Engineer: The target is the Gll1458 protein from Gloeobacterales, possibly just one domain of it, and the binder is a 65-residue minibinder.

Target sequence: MQNWTCRPALRRPGECCVSDASAYAESEIVLPIRPNDYDYAAYLNNAVYVEFLEAGRMDWAERNRLDLFQSTFAPAVVRLELDYLRAFIRGRDPAMATVRTRLTELKLARLIFDQTLANAKGELCARAVVHVVMLNLEINKAVAASEALQRIRLPV

Starting binder: PSFAEREAQEDINVLAGLAEEWAREPISLEEFQRNMLGAFAKSTLDPETQAALLAKYTALYRRLR

This is the structural model for those sequences.
């Protein structure tokens, strides 16, 4: 299906550039699990799943040419829904996790992400739905999600 | 507030910023209203709230002209 998204960033106010979630590529990153990431029972610490999800969204932004490090706009997670489906166990599983990240919905204020964690065999270990708003740090206010993404998009 | 109420407030805050920005642009009333309706369509707001806000922001547009 062809992407019918509006023109890229730097458009004037009043020009319709309706980006939908399909304009953004799904991304995947493989992350190492470090010895300190496991708990005393050799299970991956539950909080580390959230850290990996964040790293996945940072990778997603990079692969979609979104500059999160040099912009006045910052993402803020306002809701995280996380299902813990399968443990990563030290010794049983290779010390790595694959994070997949897909923007599923671009609402007025929120970006909605579906994310998964998988082990080396490709088994689904976690699923998450993550709600993100974009803040303009200069005025401490949320801005339209599509506007923020267009403003931080790097030129091709 | 509930999760739904929080999201609605986020949408109202974003719409207020868009309305102020677009009302100051050199665009027609028709284009202004089309932009507002496009933004409402992405929101979680019910139709009654959308209609009230459209009337409010149309008045803002006219006041700034």
């Amino acid at each position: 299906m062809q992407n019918w998204t509006c023109r890229p960033a730097l458009r004037r106010p009043g020009e319709c550039c309706v980006s939908d979630a399909s304009a953004y590529a799904e991304s995947e990153i493989v992350l190492p699990i470090r010895p300190n990431d496991y708990d005393y029972a050799a299970y991956l610490n539950n909080a580390v799943y959230v850290e990996f999800l964040e790293a996945g969204r940072m990778d997603w932004a990079e692969r979609n040419r979104l500059d999160l490090f040099q912009s006045t706009f910052a993402p803020a997670v306002v809701r995280l829904e996380l299902d813990y489906l399968r443990a990563f166990i030290r010794g049983r599983d290779p010390a790595m996790a694959t994070v997949r990240t897909r923007l599923t919905e671009l609402k007025l204020a929120r970006l909605i992400f579906d994310q998964t964690l998988a082990n080396a065999k490709g088994e689904l270990c976690a699923r998450a739905v993550v709600h993100v708003v974009m803040l303009n740090l200069e005025i401490n206010k949320a801005v339209a999600a599509s506007e923020a993404l267009q403003r931080i998009r790097l030129p091709v | 507030p509930s999760f739904a109420e929080r999201e609605a407030q986020e949408d109202i805050n974003v719409l207020a910023g868009l309305a102020e920005e677009w009302a100051r642009e050199p665009i027609s009333l028709e284009e202004f209203q089309r932009n507002m309706l496009g933004a409402f369509a992405k929101s979680t707001l019910d139709p009654e709230t959308q209609a009230a806000l459209l009337a409010k922001y149309t008045a803002l547009y006219r006041r700034l002209r």

What is the site like?

Analyst: It centers on a target loop running from K107 to R110, along with A142, V143 and A144. Target L108 and A109 offer nonpolar surface, K107, R110 and nearby R79 are positively charged, and E147 is negative. The binder lays its first helix across this area, with K42 from its second helix reaching target L108. All structures and binding effects here are computed predictions, not laboratory measurements.

Engineer: Round 1 makes W22T+A39L in the starting design. How does it fare?

Analyst: It is predicted to bind worse, so the start remains the current lead. Binder W22, in helix 1, rests against target P13, which the much smaller threonine does not reach. Position 39, in helix 2, only grazes target L108 as either alanine or leucine. The binder also moves, losing the backbone hydrogen bond from its K42 to target L108 and the contact from its S43. Either mutation could be responsible.

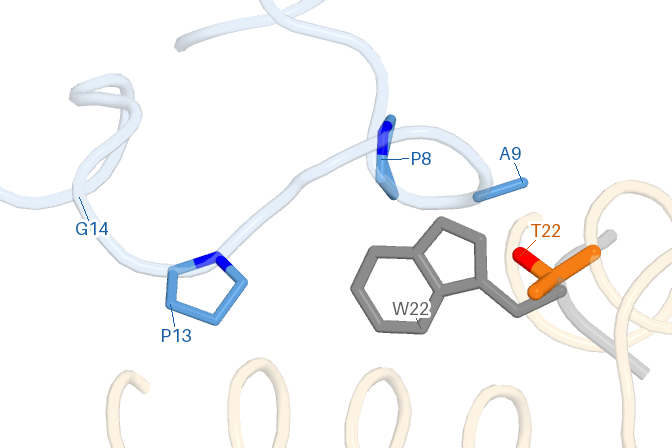
Binder mutation W22T beside target P8, A9, P13 and G14, with the old side chain in gray, the new one in orange and target residues in blue. Throughout, dashed lines are the polar contacts of just the one model drawn; the description keeps to bonds found in a majority of the models.

Engineer: What about F3L+P47E in round 2?

Analyst: The calculation favors it, and it becomes the current lead. In helix 1, binder F3 lies against target R79, whereas leucine only brushes it. Binder position 47, in helix 3, is off the interface before and after. The contacts don't explain the gain.

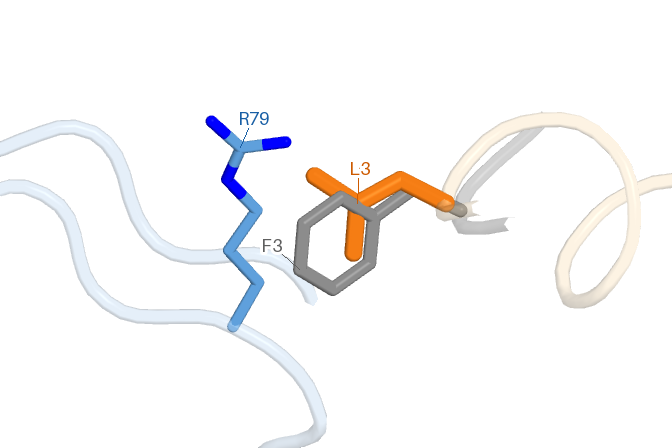
Binder mutation F3L with target R79.

Engineer: Round 3 tries N13D+E21R.

Analyst: That scores level with the current lead and is not kept. Both mutations are in helix 1. Binder D13 forms a salt bridge with target K141, where asparagine had no lasting contact, and R21 turns a like-charge pairing with target E147 into another salt bridge. However, the binder shifts and its S43 leaves target L108. Exposed salt bridges often bring little because water already stabilizes the charges, which may apply here.

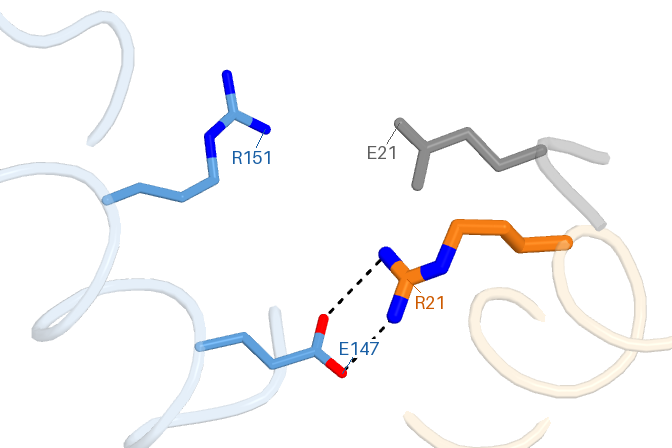
Binder mutation E21R with target E147 and R151.

Engineer: How does round 4, E7W+D11W, compare?

Analyst: It is predicted to bind far worse. In the current lead's first helix, E7 makes a salt bridge with target K107 and lies against R110, while D11 rests on target L108. With the tryptophans, the binder adopts another binding arrangement: W7 meets target L137, and W11 meets target A76, V78, V133 and L135. That new hydrophobic contact apparently cannot replace the original fit.

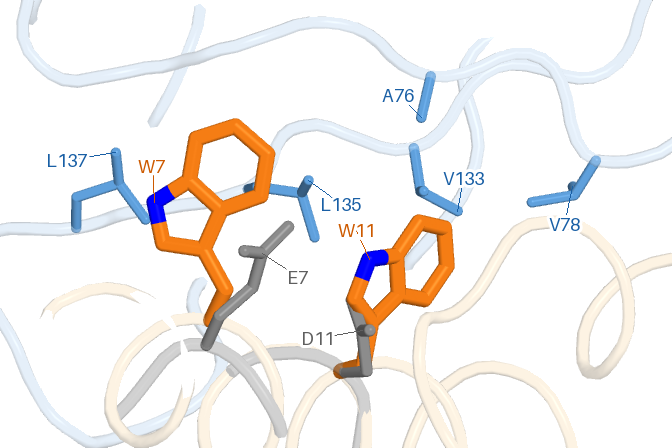
Binder mutations D11W and E7W, with the old binder laid onto the new pose, near target A76, V78, V133, L135 and L137.

Engineer: And E10D+L15F in round 5?

Analyst: The calculation sees no real difference, so the current lead stays. Both helix 1 positions keep their jobs: the shorter acid still pairs with target R110, and phenylalanine covers target L108 as leucine did. With some repositioning, binder D11 gains a hydrogen bond to the backbone of target A109, while binder L3 and A39 settle against target R79 and L108, respectively. Preserving charge and hydrophobic character seems to be tolerated.

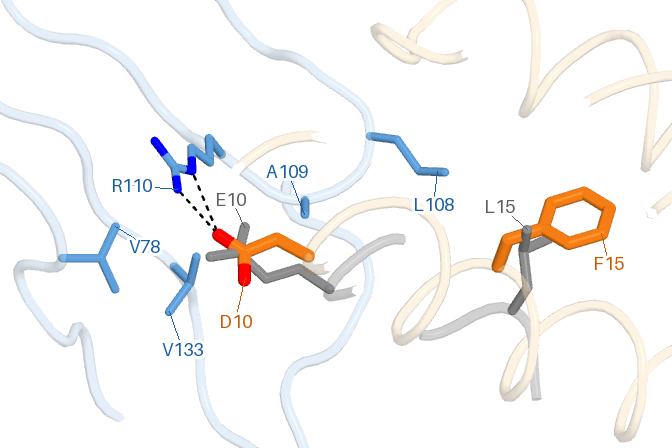
Binder mutations E10D and L15F with target V78, L108, A109, R110 and V133.

Engineer: Round 6 is E7P+V14I.

Analyst: This pair is strongly disfavored by the calculation. Proline gives up binder E7's contacts with target K107 and R110, and it can distort a helix because it lacks a backbone NH. Further along helix 1, I14 touches the same patch as valine: target L108, A109, A142, V143 and A144. As the binder moves, its E10 reaches target A109 and its S43 loses L108. The missing salt bridge is a plausible cause, though the mutations aren't separated.

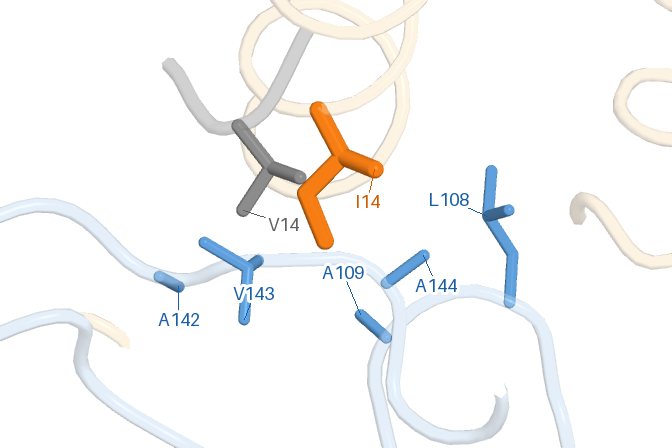
Binder mutation V14I with target L108, A109, A142, V143 and A144.

Engineer: What happens with V14I+L18E in round 7?

Analyst: It scores below the current lead. Binder I14 keeps valine's partners, though the overall placement changes somewhat. One helical turn away, binder L18 had nonpolar contact with target A144, and glutamate exchanges that for a position near the negative target E147. Repulsion could contribute, as could the extra bulk at 14.

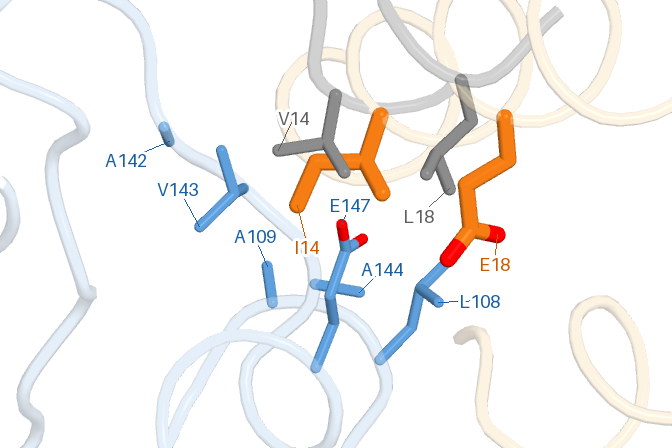
Binder mutations V14I and L18E with target L108, A109, A142, V143, A144 and E147.

Engineer: Round 8 combines V14I+T44N.

Analyst: The combination is expected to hurt. Binder T44, in the loop after helix 2, only skims target K107, while asparagine hydrogen-bonds to it, and I14 retains its neighbors. No lost contact explains the decline. Since all three designs with V14I fall behind, the patch may suit valine's size better, although isoleucine is never tested alone.

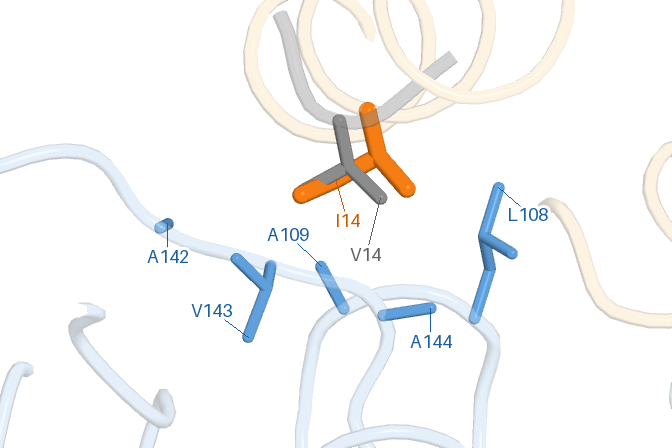
Binder mutation V14I against target L108, A109 and A142 to A144.

Engineer: Where does L3D+R34E land in round 9?

Analyst: It is predicted to bind better and takes over as the current lead. Where binder L3 only brushed target R79, aspartate lies against it and forms salt bridges with both R79 and target R110. An acid is a natural match for those arginines. In helix 2, binder position 34 goes from no contact to lightly touching target R7. The binder also shifts, letting its R6 hydrogen-bond to the backbone of target V78, though near the positive R79. D3 looks like the main contributor, but E34 may share the credit.

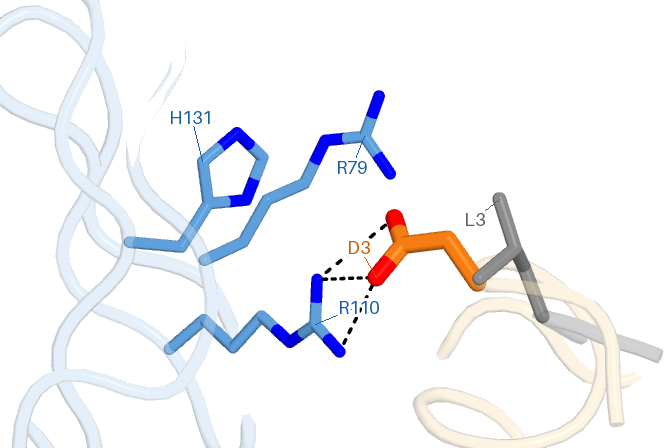
Binder mutation L3D with target R79, R110 and H131.

Engineer: Round 10 applies E21R+F40L to that design.

Analyst: The predicted binding is essentially unchanged, and neither mutation is kept. Binder R21 again replaces repulsion from target E147 with a salt bridge, while position 40 in helix 2 stays clear of the target. Binder K42 loses its backbone hydrogen bond to target L108, which might offset any benefit.

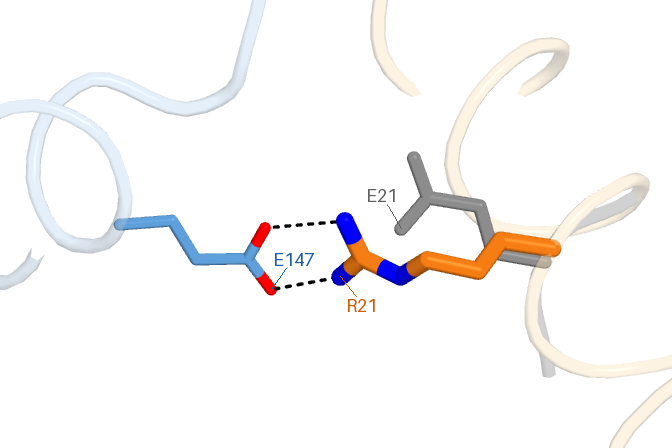
Binder mutation E21R with target E147.

Engineer: What does E21R+R65Q do in round 11?

Analyst: It scores about even with the current lead, which stands. The binder moves somewhat, and its R21 pairs with target E147 but also approaches the positive target R151. Position 65, at the binder's tail, has no target partner either way. Across three pairings, reversing the charge at 21 brings no net predicted gain.

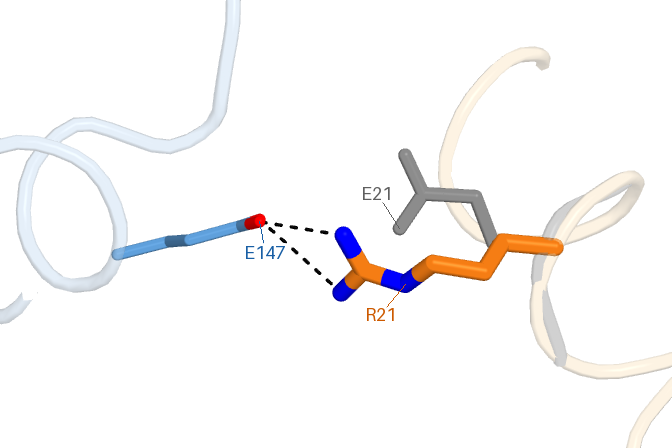
Binder mutation E21R alongside target E147.

Engineer: Round 12 brings D11Q+G38D.

Analyst: The calculation disfavors it. Binder Q11 rests on target L108 as aspartate did, and D38 in helix 2 adds a faint contact with target L10 that glycine lacked. Binder K42, however, loses both its backbone hydrogen bond and its packing with target L108. That loss, or removing an acid near the positive loop, could account for the result.

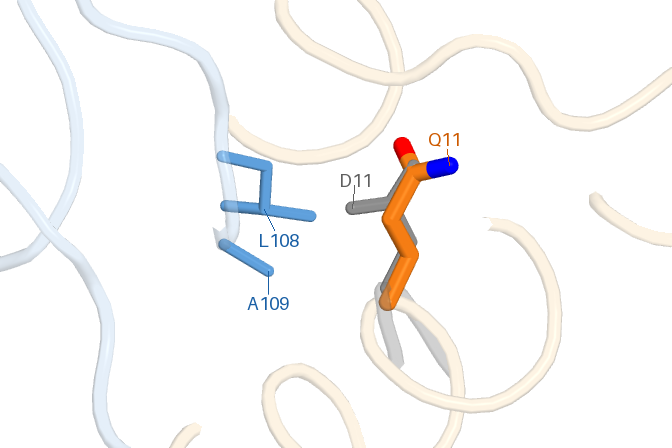
Binder mutation D11Q with target L108 and A109.

Engineer: How about E7K+E34Q for round 13?

Analyst: It scores far below the current lead. Lysine at binder position 7 forfeits the salt bridge to target K107 and puts a positive charge against target R110. Binder Q34 gives up the light touch on target R7. The binder is displaced as well, so its D3 loses the salt bridge to target R79 and its V14 leaves target A109 and A142. Reversing a charge in this basic region is the likelier cause.

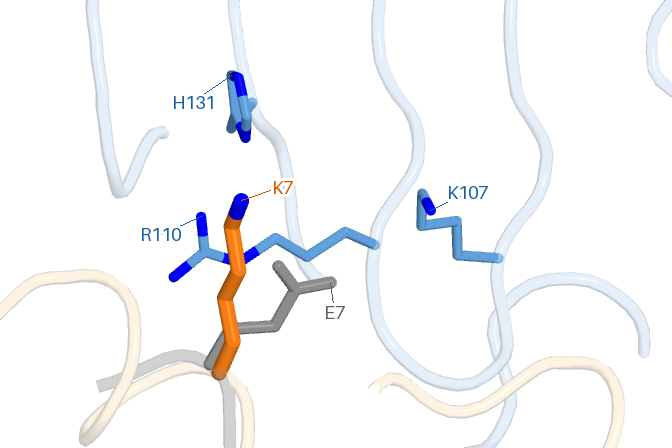
Binder mutation E7K with target K107, R110 and H131.

Engineer: Round 14 tests E7L+E25Q.

Analyst: This is expected to hurt badly. Binder L7 still lies against target R110 but cannot form a salt bridge with K107, while binder loop position 25 stays away from the target. In the shifted complex, binder D3 loses its packing with target R79 and its bridge to R110, and binder R6 loses its hydrogen bond to target V78. Every replacement of E7 has accompanied a large predicted drop, suggesting that its negative charge matters and that packing alone is insufficient.

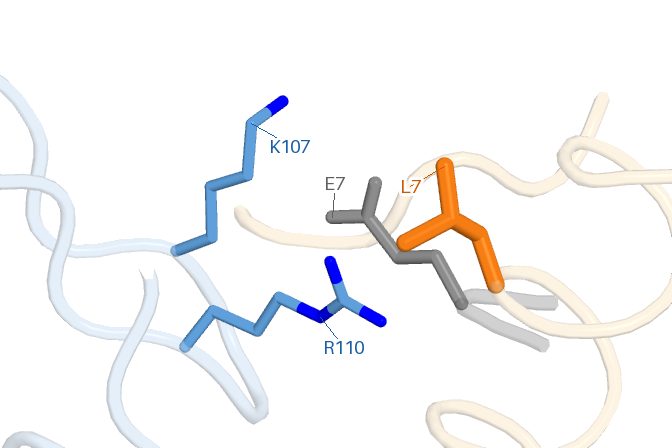
Binder mutation E7L with target K107 and R110.

Engineer: What comes of I27T+N35G in round 15?

Analyst: The calculation neither favors nor disfavors it, so it is set aside. With some movement of the binder, T27 in the loop after helix 1 reaches target P13, where isoleucine had no stable contact. In helix 2, glycine drops N35's glancing contacts with target A9 and L10. These changes may be minor or may cancel.

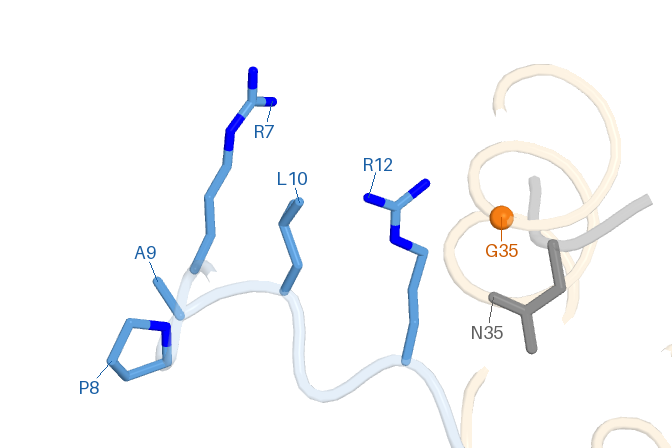
Binder mutation N35G with target R7, P8, A9, L10 and R12.

Engineer: And round 16, E31K+N35L?

Analyst: It is predicted to bind about as well as the current lead, and is not adopted. Both mutations are in helix 2. Binder position 31 has no target partner with either charge, and L35 loses asparagine's light contacts with target A9 and L10, so those again seem dispensable. Binder D3 also loses its salt bridge to target R79 without an evident penalty.

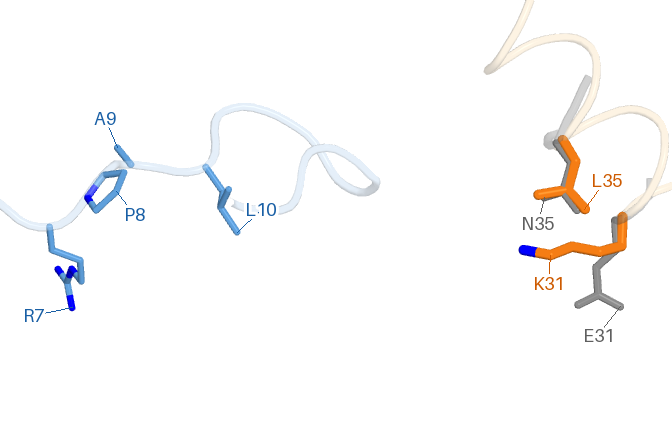
Binder mutations N35L and E31K with target R7, P8, A9 and L10.

Engineer: Round 17 is D3P+A39V.

Analyst: It is predicted to bind much worse. Proline at binder position 3 only grazes target R79 and loses the salt bridges to both R79 and R110. Binder V39 meets target L10, where alanine skimmed target L108. The binder shifts, and its R6 is no longer near target R79. Losing the acid is a likely cause, though both designs that enlarge A39 also fall behind.

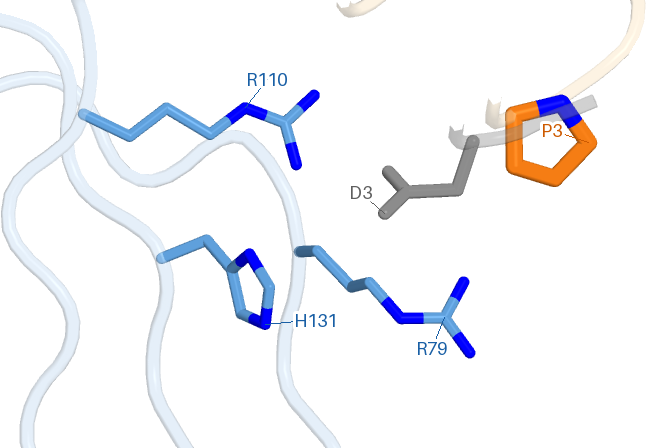
Binder mutation D3P with target R79, R110 and H131.

Engineer: Which design is best overall?

Analyst: The one from round 9, which carries F3D+R34E+P47E relative to the start. It scores far above the starting design, and its interface is predicted with confidence.

Final binder: PSDAEREAQEDINVLAGLAEEWAREPISLEEFQENMLGAFAKSTLDEETQAALLAKYTALYRRLR

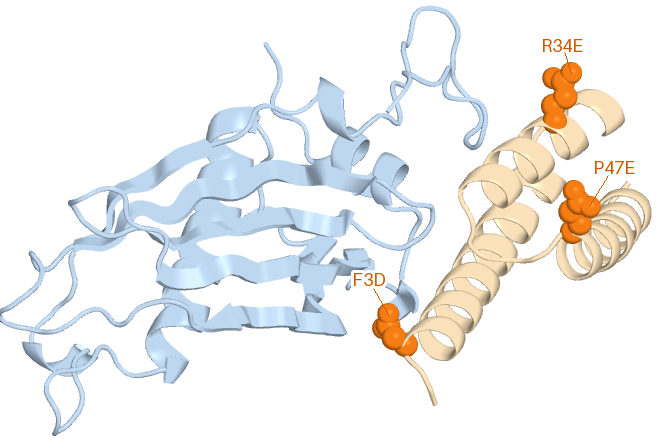
The whole final complex, with the target in pale blue, the binder in pale orange and the side chains that differ from the start as orange spheres.

Engineer: So what does this target want from a binder?

Analyst: The predictions favor a first helix that presents acids to the target's basic residues, followed by nonpolar side chains. On the binder, that means aspartate at 3 for target R79 and R110, glutamate at 7 for target K107, and either acid at 10 for target R110. Valine at 14 suits the patch formed by target L108, A109 and A142 to A144. Binder D11 and a hydrophobic residue at 15, leucine or phenylalanine, cover target L108, with support from binder K42.

The predictions argue most strongly against replacing binder E7 or putting proline at 3. They also caution against isoleucine at 14, an acid at 18, shrinking W22 or enlarging A39, though all of this comes from paired mutations. Extra salt bridges from binder positions 13 and 21 bring no clear predicted benefit, so a new contact is not enough reason to keep a mutation.